The target is a DprA winged helix domain-containing protein from the Terrabacteria group, possibly just one domain of it. The site spans helices and neighboring loops, where many acidic side chains lie alongside an arginine and some small hydrophobic patches.

Target sequence: MYIMLTKCEFGWTEDEMKRVKEDWRAGVPIEETAAALERPALEVFLLIVDLCERGILKERKGSIYGDKAKCG

The starting binder is a nanobody (VHH): QVQLVESGGGLVQAGGSLRLSCAASGSISSIRADGWYRQAPGKQRELVATIYSSGYTVYADSVKGRFTISRDNAKNTVYLQMNSLKPEDTAVYYCRHDQRAYGRYYSYWGQGTQVTVSS

Numbering is sequential along each chain and follows no antibody scheme. All structures and binding effects described here are computed predictions, and none has been measured. Each design is made from the current lead, meaning the best design so far, and compared with it.

The first design carries Arg96→Lys in CDR3, and its predicted effect on binding is strongly unfavorable. Binder Arg96 forms a salt bridge with target Glu22 while sitting near the like charge of target Arg19. The lysine variant cannot be placed reliably on the target. Since lysine keeps the charge, reach or hydrogen-bond geometry may matter in this sequence background. The starting nanobody remains the current lead.

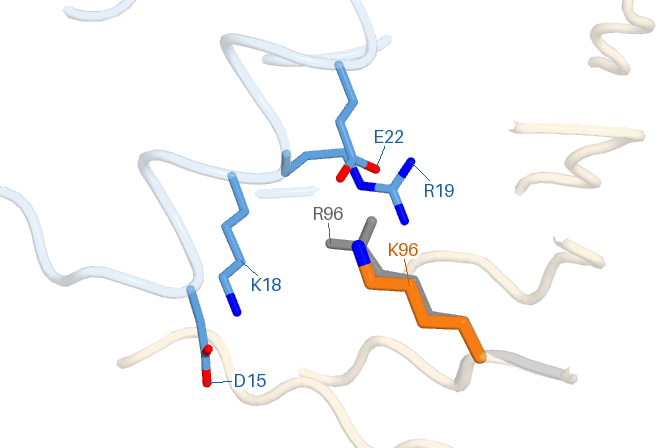
Arg96→Lys laid onto the earlier pose, with the old side chain gray, the new one orange, and target Asp15, Lys18, Arg19 and Glu22 blue. Each close-up shows one of several predicted models, with close polar atoms joined by dashes; the discussion ignores those that don't recur across predictions.

If Arg32→Leu in CDR1 and Arg104→Pro in CDR3 are tested together, they should come out behind the current lead. Binder Arg32 hydrogen-bonds to the backbone of target Ala35 and Ala36 and pairs with target Glu38, while binder Arg104 has no persistent contact. The variant's position is uncertain. Leucine cannot make those polar interactions and proline may constrain the loop, so either could be responsible. Neither is kept.

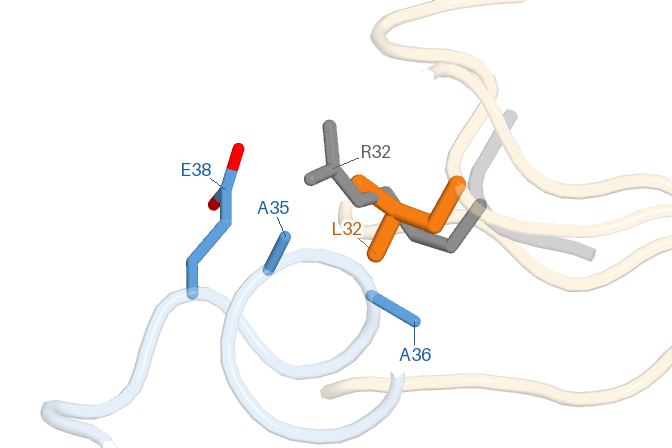
Arg32→Leu beside target Ala35, Ala36 and Glu38.

When Ser30→Asp is introduced into CDR1, predicted binding is improved. The serine only grazes target Glu38, and the aspartate puts a negative charge near that same acidic residue. This would ordinarily be repulsive, so the contacts do not explain the gain. The design becomes the current lead.

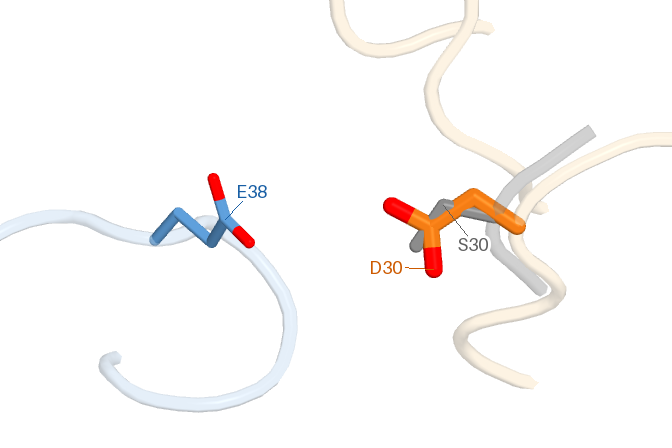
Ser30→Asp beside target Glu38.

Think of Arg96→Lys with Tyr106→Val, both in CDR3, as a large downgrade to predicted binding. Binder Tyr106 only brushes target Asp15, whereas binder Arg96 bridges to target Glu22. No dependable pose emerges for the pair. The lysine's earlier result could account for the loss, leaving the valine's effect unclear. The current lead stands.

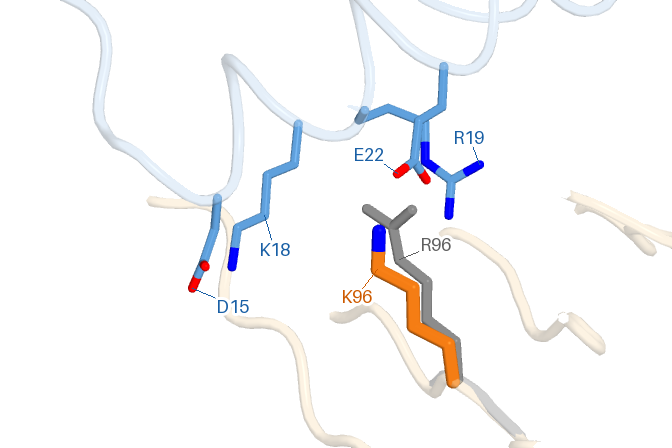
Arg96→Lys overlaid on the earlier pose, near target Asp15, Lys18, Arg19 and Glu22.

As a variant of the current lead, which now contains Asp30, Arg96→Lys alone is predicted to be a much weaker binder. Again the complex is too uncertain to show whether the salt bridge to target Glu22 survives. Binder Asp30 evidently does not compensate, and the mutation is dropped.

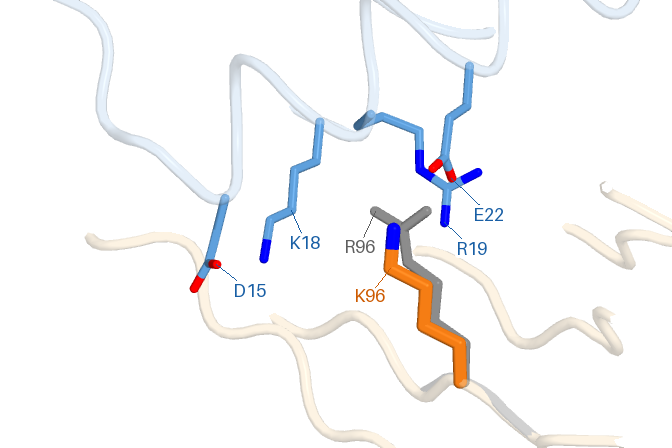
Arg96→Lys on the earlier pose, with target Asp15, Lys18, Arg19 and Glu22.

If Arg96→Asp and Asp98→Trp are introduced into CDR3, the expected verdict is severe impairment. The original residues form complementary salt bridges, binder Arg96 with target Glu22 and binder Asp98 with target Arg19. The variant has no trustworthy placement. A likely reason is that one mutation sets acid against acid while the other replaces a charge partner with a bulky ring. Both are discarded.

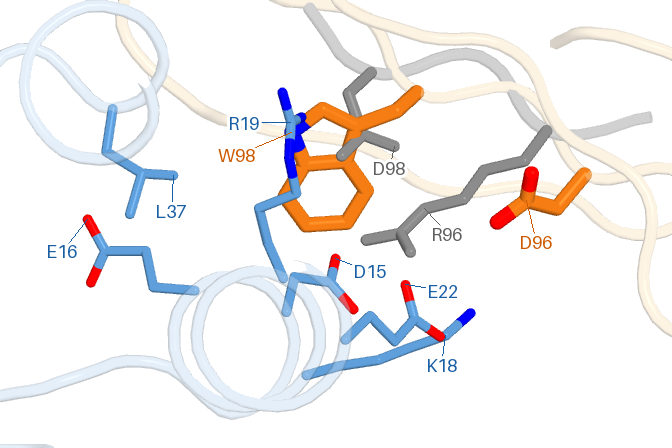
Arg96→Asp and Asp98→Trp among target residues including Asp15, Arg19, Glu22 and Leu37.

For Tyr56→Asn in CDR2 with Asp98→Glu and Tyr105→Phe in CDR3, the prediction is strongly unfavorable. Binder Tyr56 rests against target Pro29 and Glu32, and binder Asp98 pairs with target Arg19. Binder Tyr105 hydrogen-bonds to that arginine and lies against it and target Asp15, Glu16 and Leu37. The new contacts cannot be assigned. A lost ring, a longer acid or a missing hydroxyl could each disturb the fit, and none is carried forward.

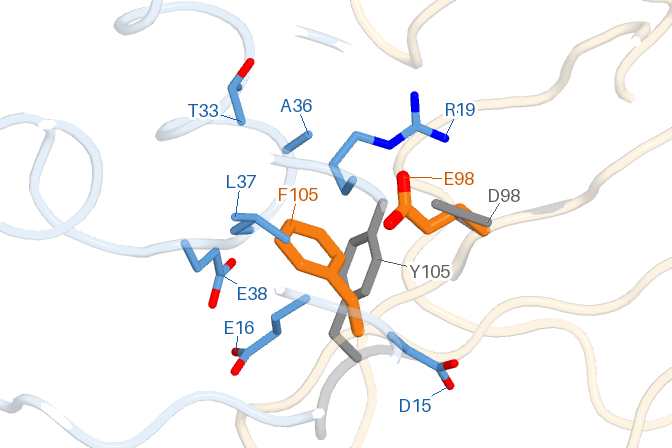
Tyr105→Phe and Asp98→Glu laid onto the earlier pose, near target Asp15, Glu16, Arg19 and Leu37.

A design combining Ala33→Tyr in CDR1, Tyr52→Arg in CDR2 and Arg100→Gln in CDR3 is expected to come out far behind the current lead. Binder Ala33 scarcely reaches target Arg19. Binder Tyr52 hydrogen-bonds to target Asp23 and leans on target Val28 and Glu32, while binder Arg100 engages the backbone of target Leu37 and the charge of target Glu38. No clear binding arrangement is found. Crowding, lost aromatic packing and a lost salt bridge are all plausible causes, and the design is set aside.

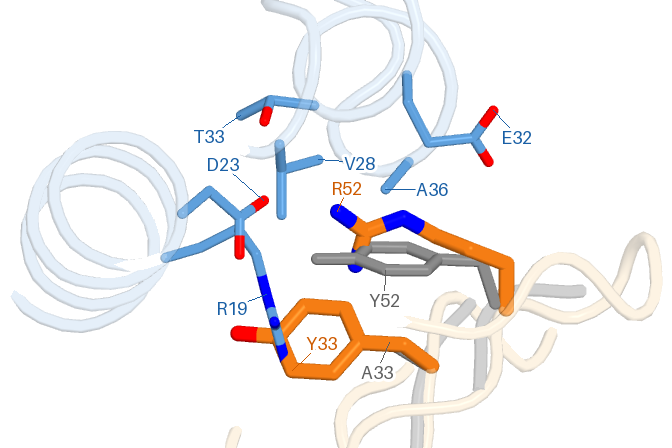
Tyr52→Arg and Ala33→Tyr overlaid on the earlier pose, near target Arg19, Asp23, Val28 and Glu32.

When Ile31→Thr is introduced into CDR1, predicted binding is left essentially unchanged. Neither side chain holds a lasting contact with the target, which probably explains why a smaller, more polar residue makes little difference. The current lead keeps its isoleucine.

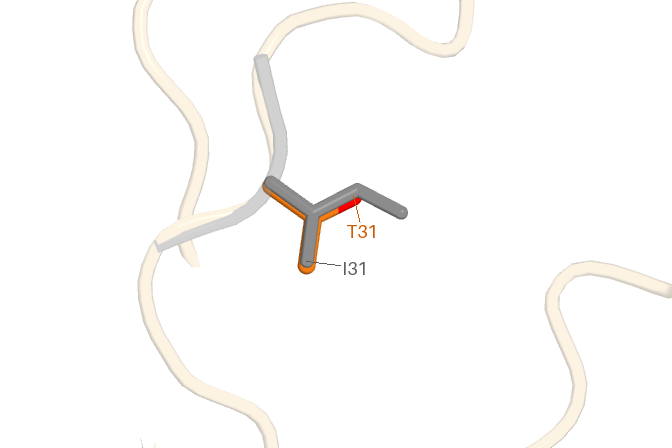
Ile31→Thr, with no target residue close enough to be drawn.

Think of Arg32→Lys and Asp34→Glu in CDR1, together with Arg96→Lys in CDR3, as an upgrade to predicted binding. Binder Lys32 retains contact with target Ala36 and the salt bridge to target Glu38, but loses the arginine's hydrogen bonds to the target backbone. Neither acid at binder position 34 contacts the target steadily. Binder Lys96 bridges to target Glu22 near target Arg19, as the arginine does.

A mutation that is costly alone is thus accommodated in this combination. One or both CDR1 changes may adjust its surroundings, though the contacts do not show how, and no single mutation can take the credit. All three enter the current lead.

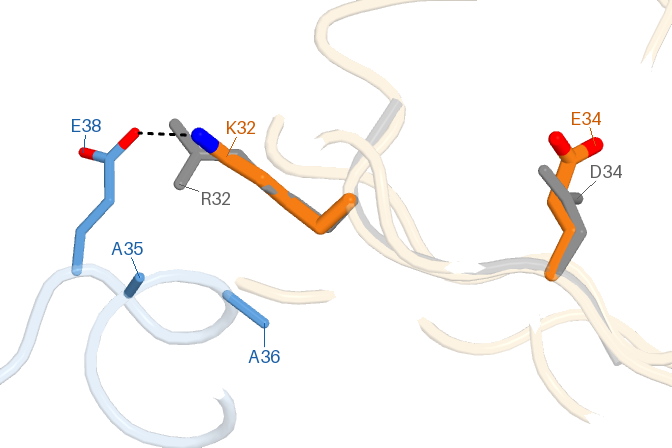
Arg32→Lys and Asp34→Glu with target Ala35, Ala36 and Glu38.

The variant with Ser54→Tyr in CDR2 and Tyr105→Glu and Ser107→Tyr in CDR3 is modelled as a much weaker binder. Binder Ser54 hydrogen-bonds to target Glu32, and binder Ser107 makes a backbone hydrogen bond to target Asp15. The variant does not settle convincingly on the site. Large rings may crowd these close contacts, and binder Glu105 would put an acid beside target Asp15 and Glu16. The current lead is unchanged.

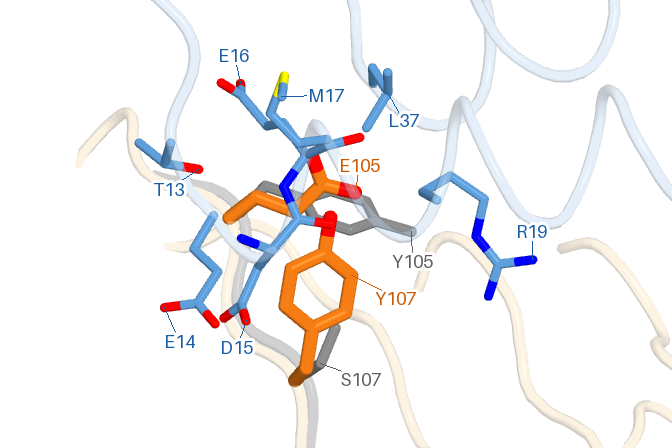
Tyr105→Glu and Ser107→Tyr laid onto the earlier pose, near target Asp15, Glu16, Arg19 and Leu37.

If Tyr105→Arg, Tyr106→Trp and Ser107→Ala are introduced into CDR3, the computed verdict is severe impairment. In the current lead all three positions reach target Asp15, binder Tyr106 only marginally, and binder Tyr105 also spans target Glu16, Arg19, Ala36 and Leu37. The replacement contacts are unresolved. Arginine might suit the nearby acids, but it would also face target Arg19 and give up the ring's packing. These mutations are not retained.

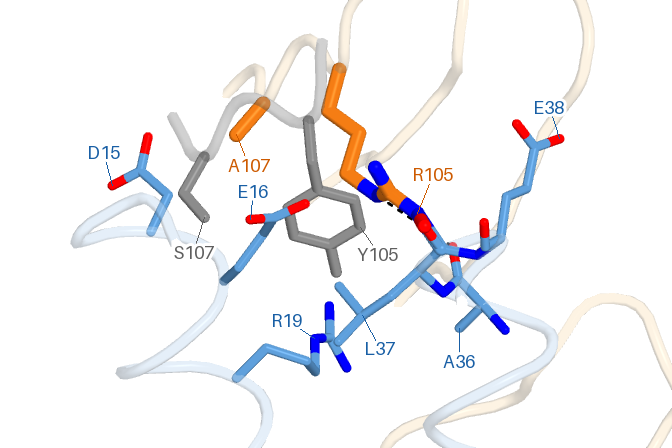
Tyr105→Arg and Ser107→Ala among target residues including Asp15, Glu16, Arg19 and Leu37.

For Thr57→Ile in CDR2 with Tyr106→Val in CDR3, the prediction is favorable. Binder position 57 has no stable target contact before or after, and Val106, like the tyrosine, only skims target Asp15. Elsewhere, binder Tyr52 gains a hydrogen bond to target Arg19. The benefit may therefore be indirect, through loop positioning, and could come from either mutation. This design becomes the current lead.

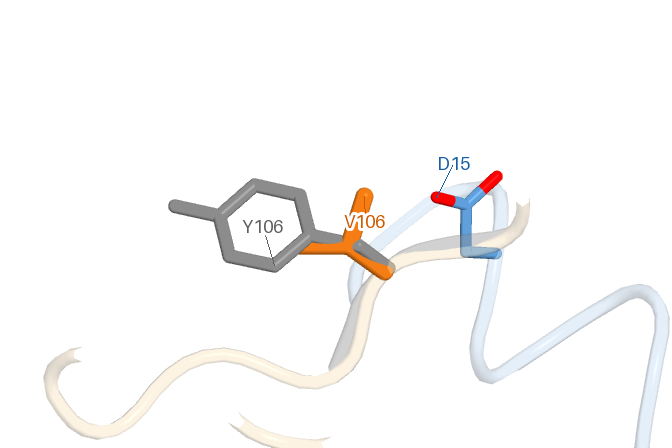
Tyr106→Val beside target Asp15.

If Lys32→Leu in CDR1, Ser54→Arg in CDR2 and Tyr105→Met in CDR3 are tested, they should come out far behind the current lead. The original residues supply a salt bridge to target Glu38 and hydrogen bonds to target Glu32 and Arg19, respectively. The variant yields no reliable complex. Leucine and methionine are poor substitutes for polar partners, and arginine may be too large for the serine's place. None is adopted.

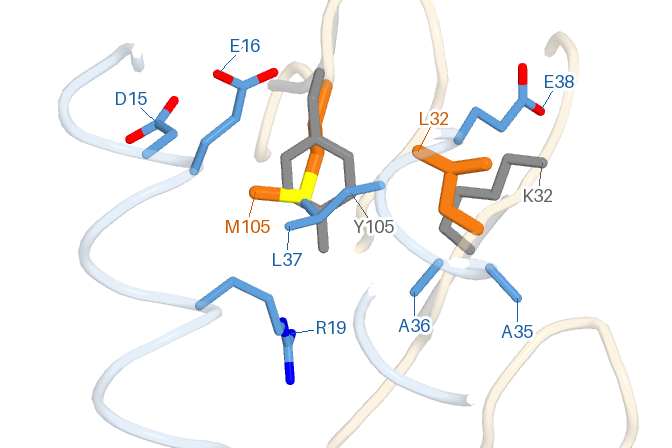
Tyr105→Met and Lys32→Leu among target residues including Asp15, Arg19, Ala36 and Glu38.

When Tyr105→Ser alone is introduced into CDR3, predicted binding is greatly weakened. Serine keeps a hydroxyl but is probably too short to reach target Arg19 or cover the surface from target Asp15 to Leu37, and the binder's placement becomes uncertain. This isolated change suggests that the tyrosine's size and reach matter, consistent with the combined designs that replace it. Binder Tyr105 stays.

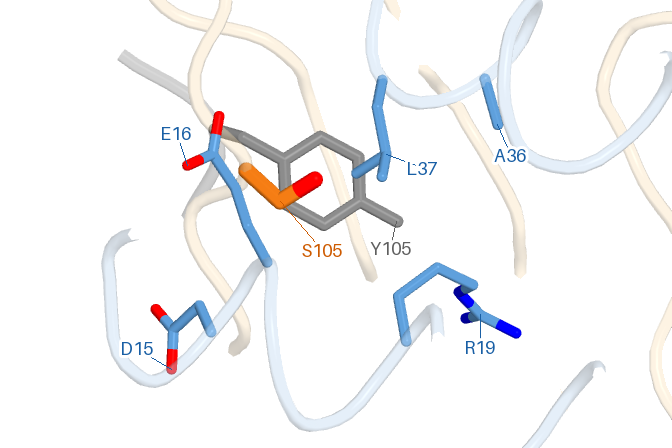
Tyr105→Ser overlaid on the earlier pose, with target Asp15, Glu16, Arg19, Ala36 and Leu37.

Think of Tyr56→Lys in CDR2 as a large downgrade to predicted binding. The tyrosine covers target Val28, Pro29 and Glu32. Lysine still touches the latter two but loses Val28 and forms no salt bridge with Glu32. Binder Val58 trades contact with target Ala26 for target Lys68, which also pairs with binder Asp61, and binder Tyr52 loses its hydrogen bond to target Arg19. The interface appears to shift, with the new contacts failing to repay the losses. The mutation is rejected.

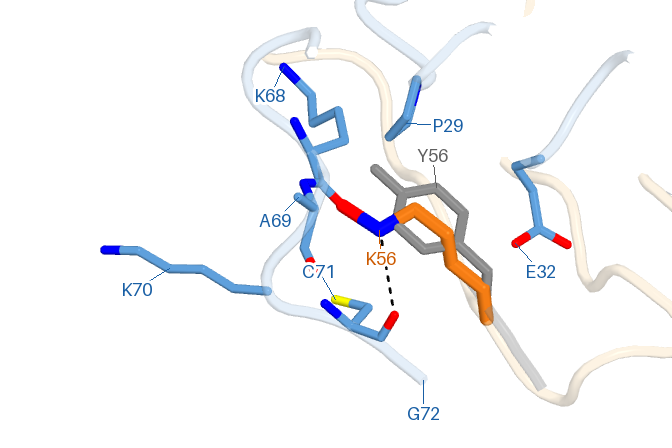
Tyr56→Lys with target Pro29, Glu32 and the stretch from Lys68 to Gly72.

The best design overall carries Ser30→Asp, Arg32→Lys, Asp34→Glu, Thr57→Ile, Arg96→Lys and Tyr106→Val. It is predicted to bind far better than the starting nanobody, with moderate confidence in the modelled interface.

Final sequence: QVQLVESGGGLVQAGGSLRLSCAASGSISDIKAEGWYRQAPGKQRELVATIYSSGYIVYADSVKGRFTISRDNAKNTVYLQMNSLKPEDTAVYYCKHDQRAYGRYVSYWGQGTQVTVSS

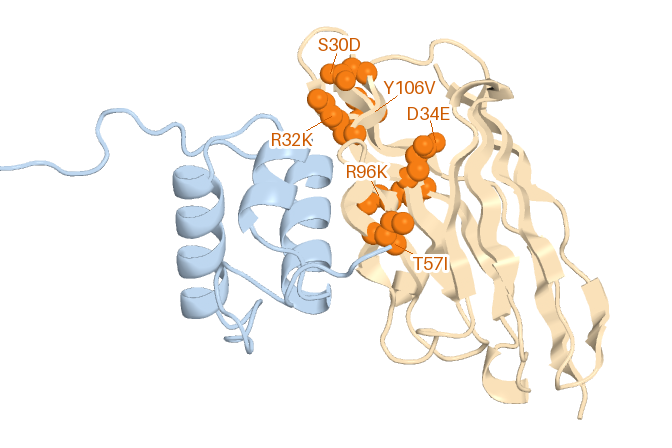
The whole final complex, with the target pale blue, the binder pale orange and side chains that differ from the start as orange spheres.

The predictions favor a binder that matches this site's charges locally: positive side chains at binder positions 32 and 100 for target Glu38, another at 96 for target Glu22, and aspartate at 98 for target Arg19. They also favor tyrosine at binder position 105, across target Arg19 and Leu37, and at 56, over target Val28 and Pro29, both supported by single mutations. Binder Tyr52, Ser54, Ser107 and framework Tyr37 add hydrogen bonds, and Val58 adds hydrophobic contact, although their individual contributions are not isolated.

The changes to avoid are those that strip aromatic rings from the contacting tyrosines and, less certainly, those that remove paired charges or put bulk in place of the interface serines. Even a conservative swap depends on context, since binder Lys96 is favored only alongside Lys32 and Glu34. The predicted gains come from designs that preserve the central rings and charge pairs while varying the residues around them.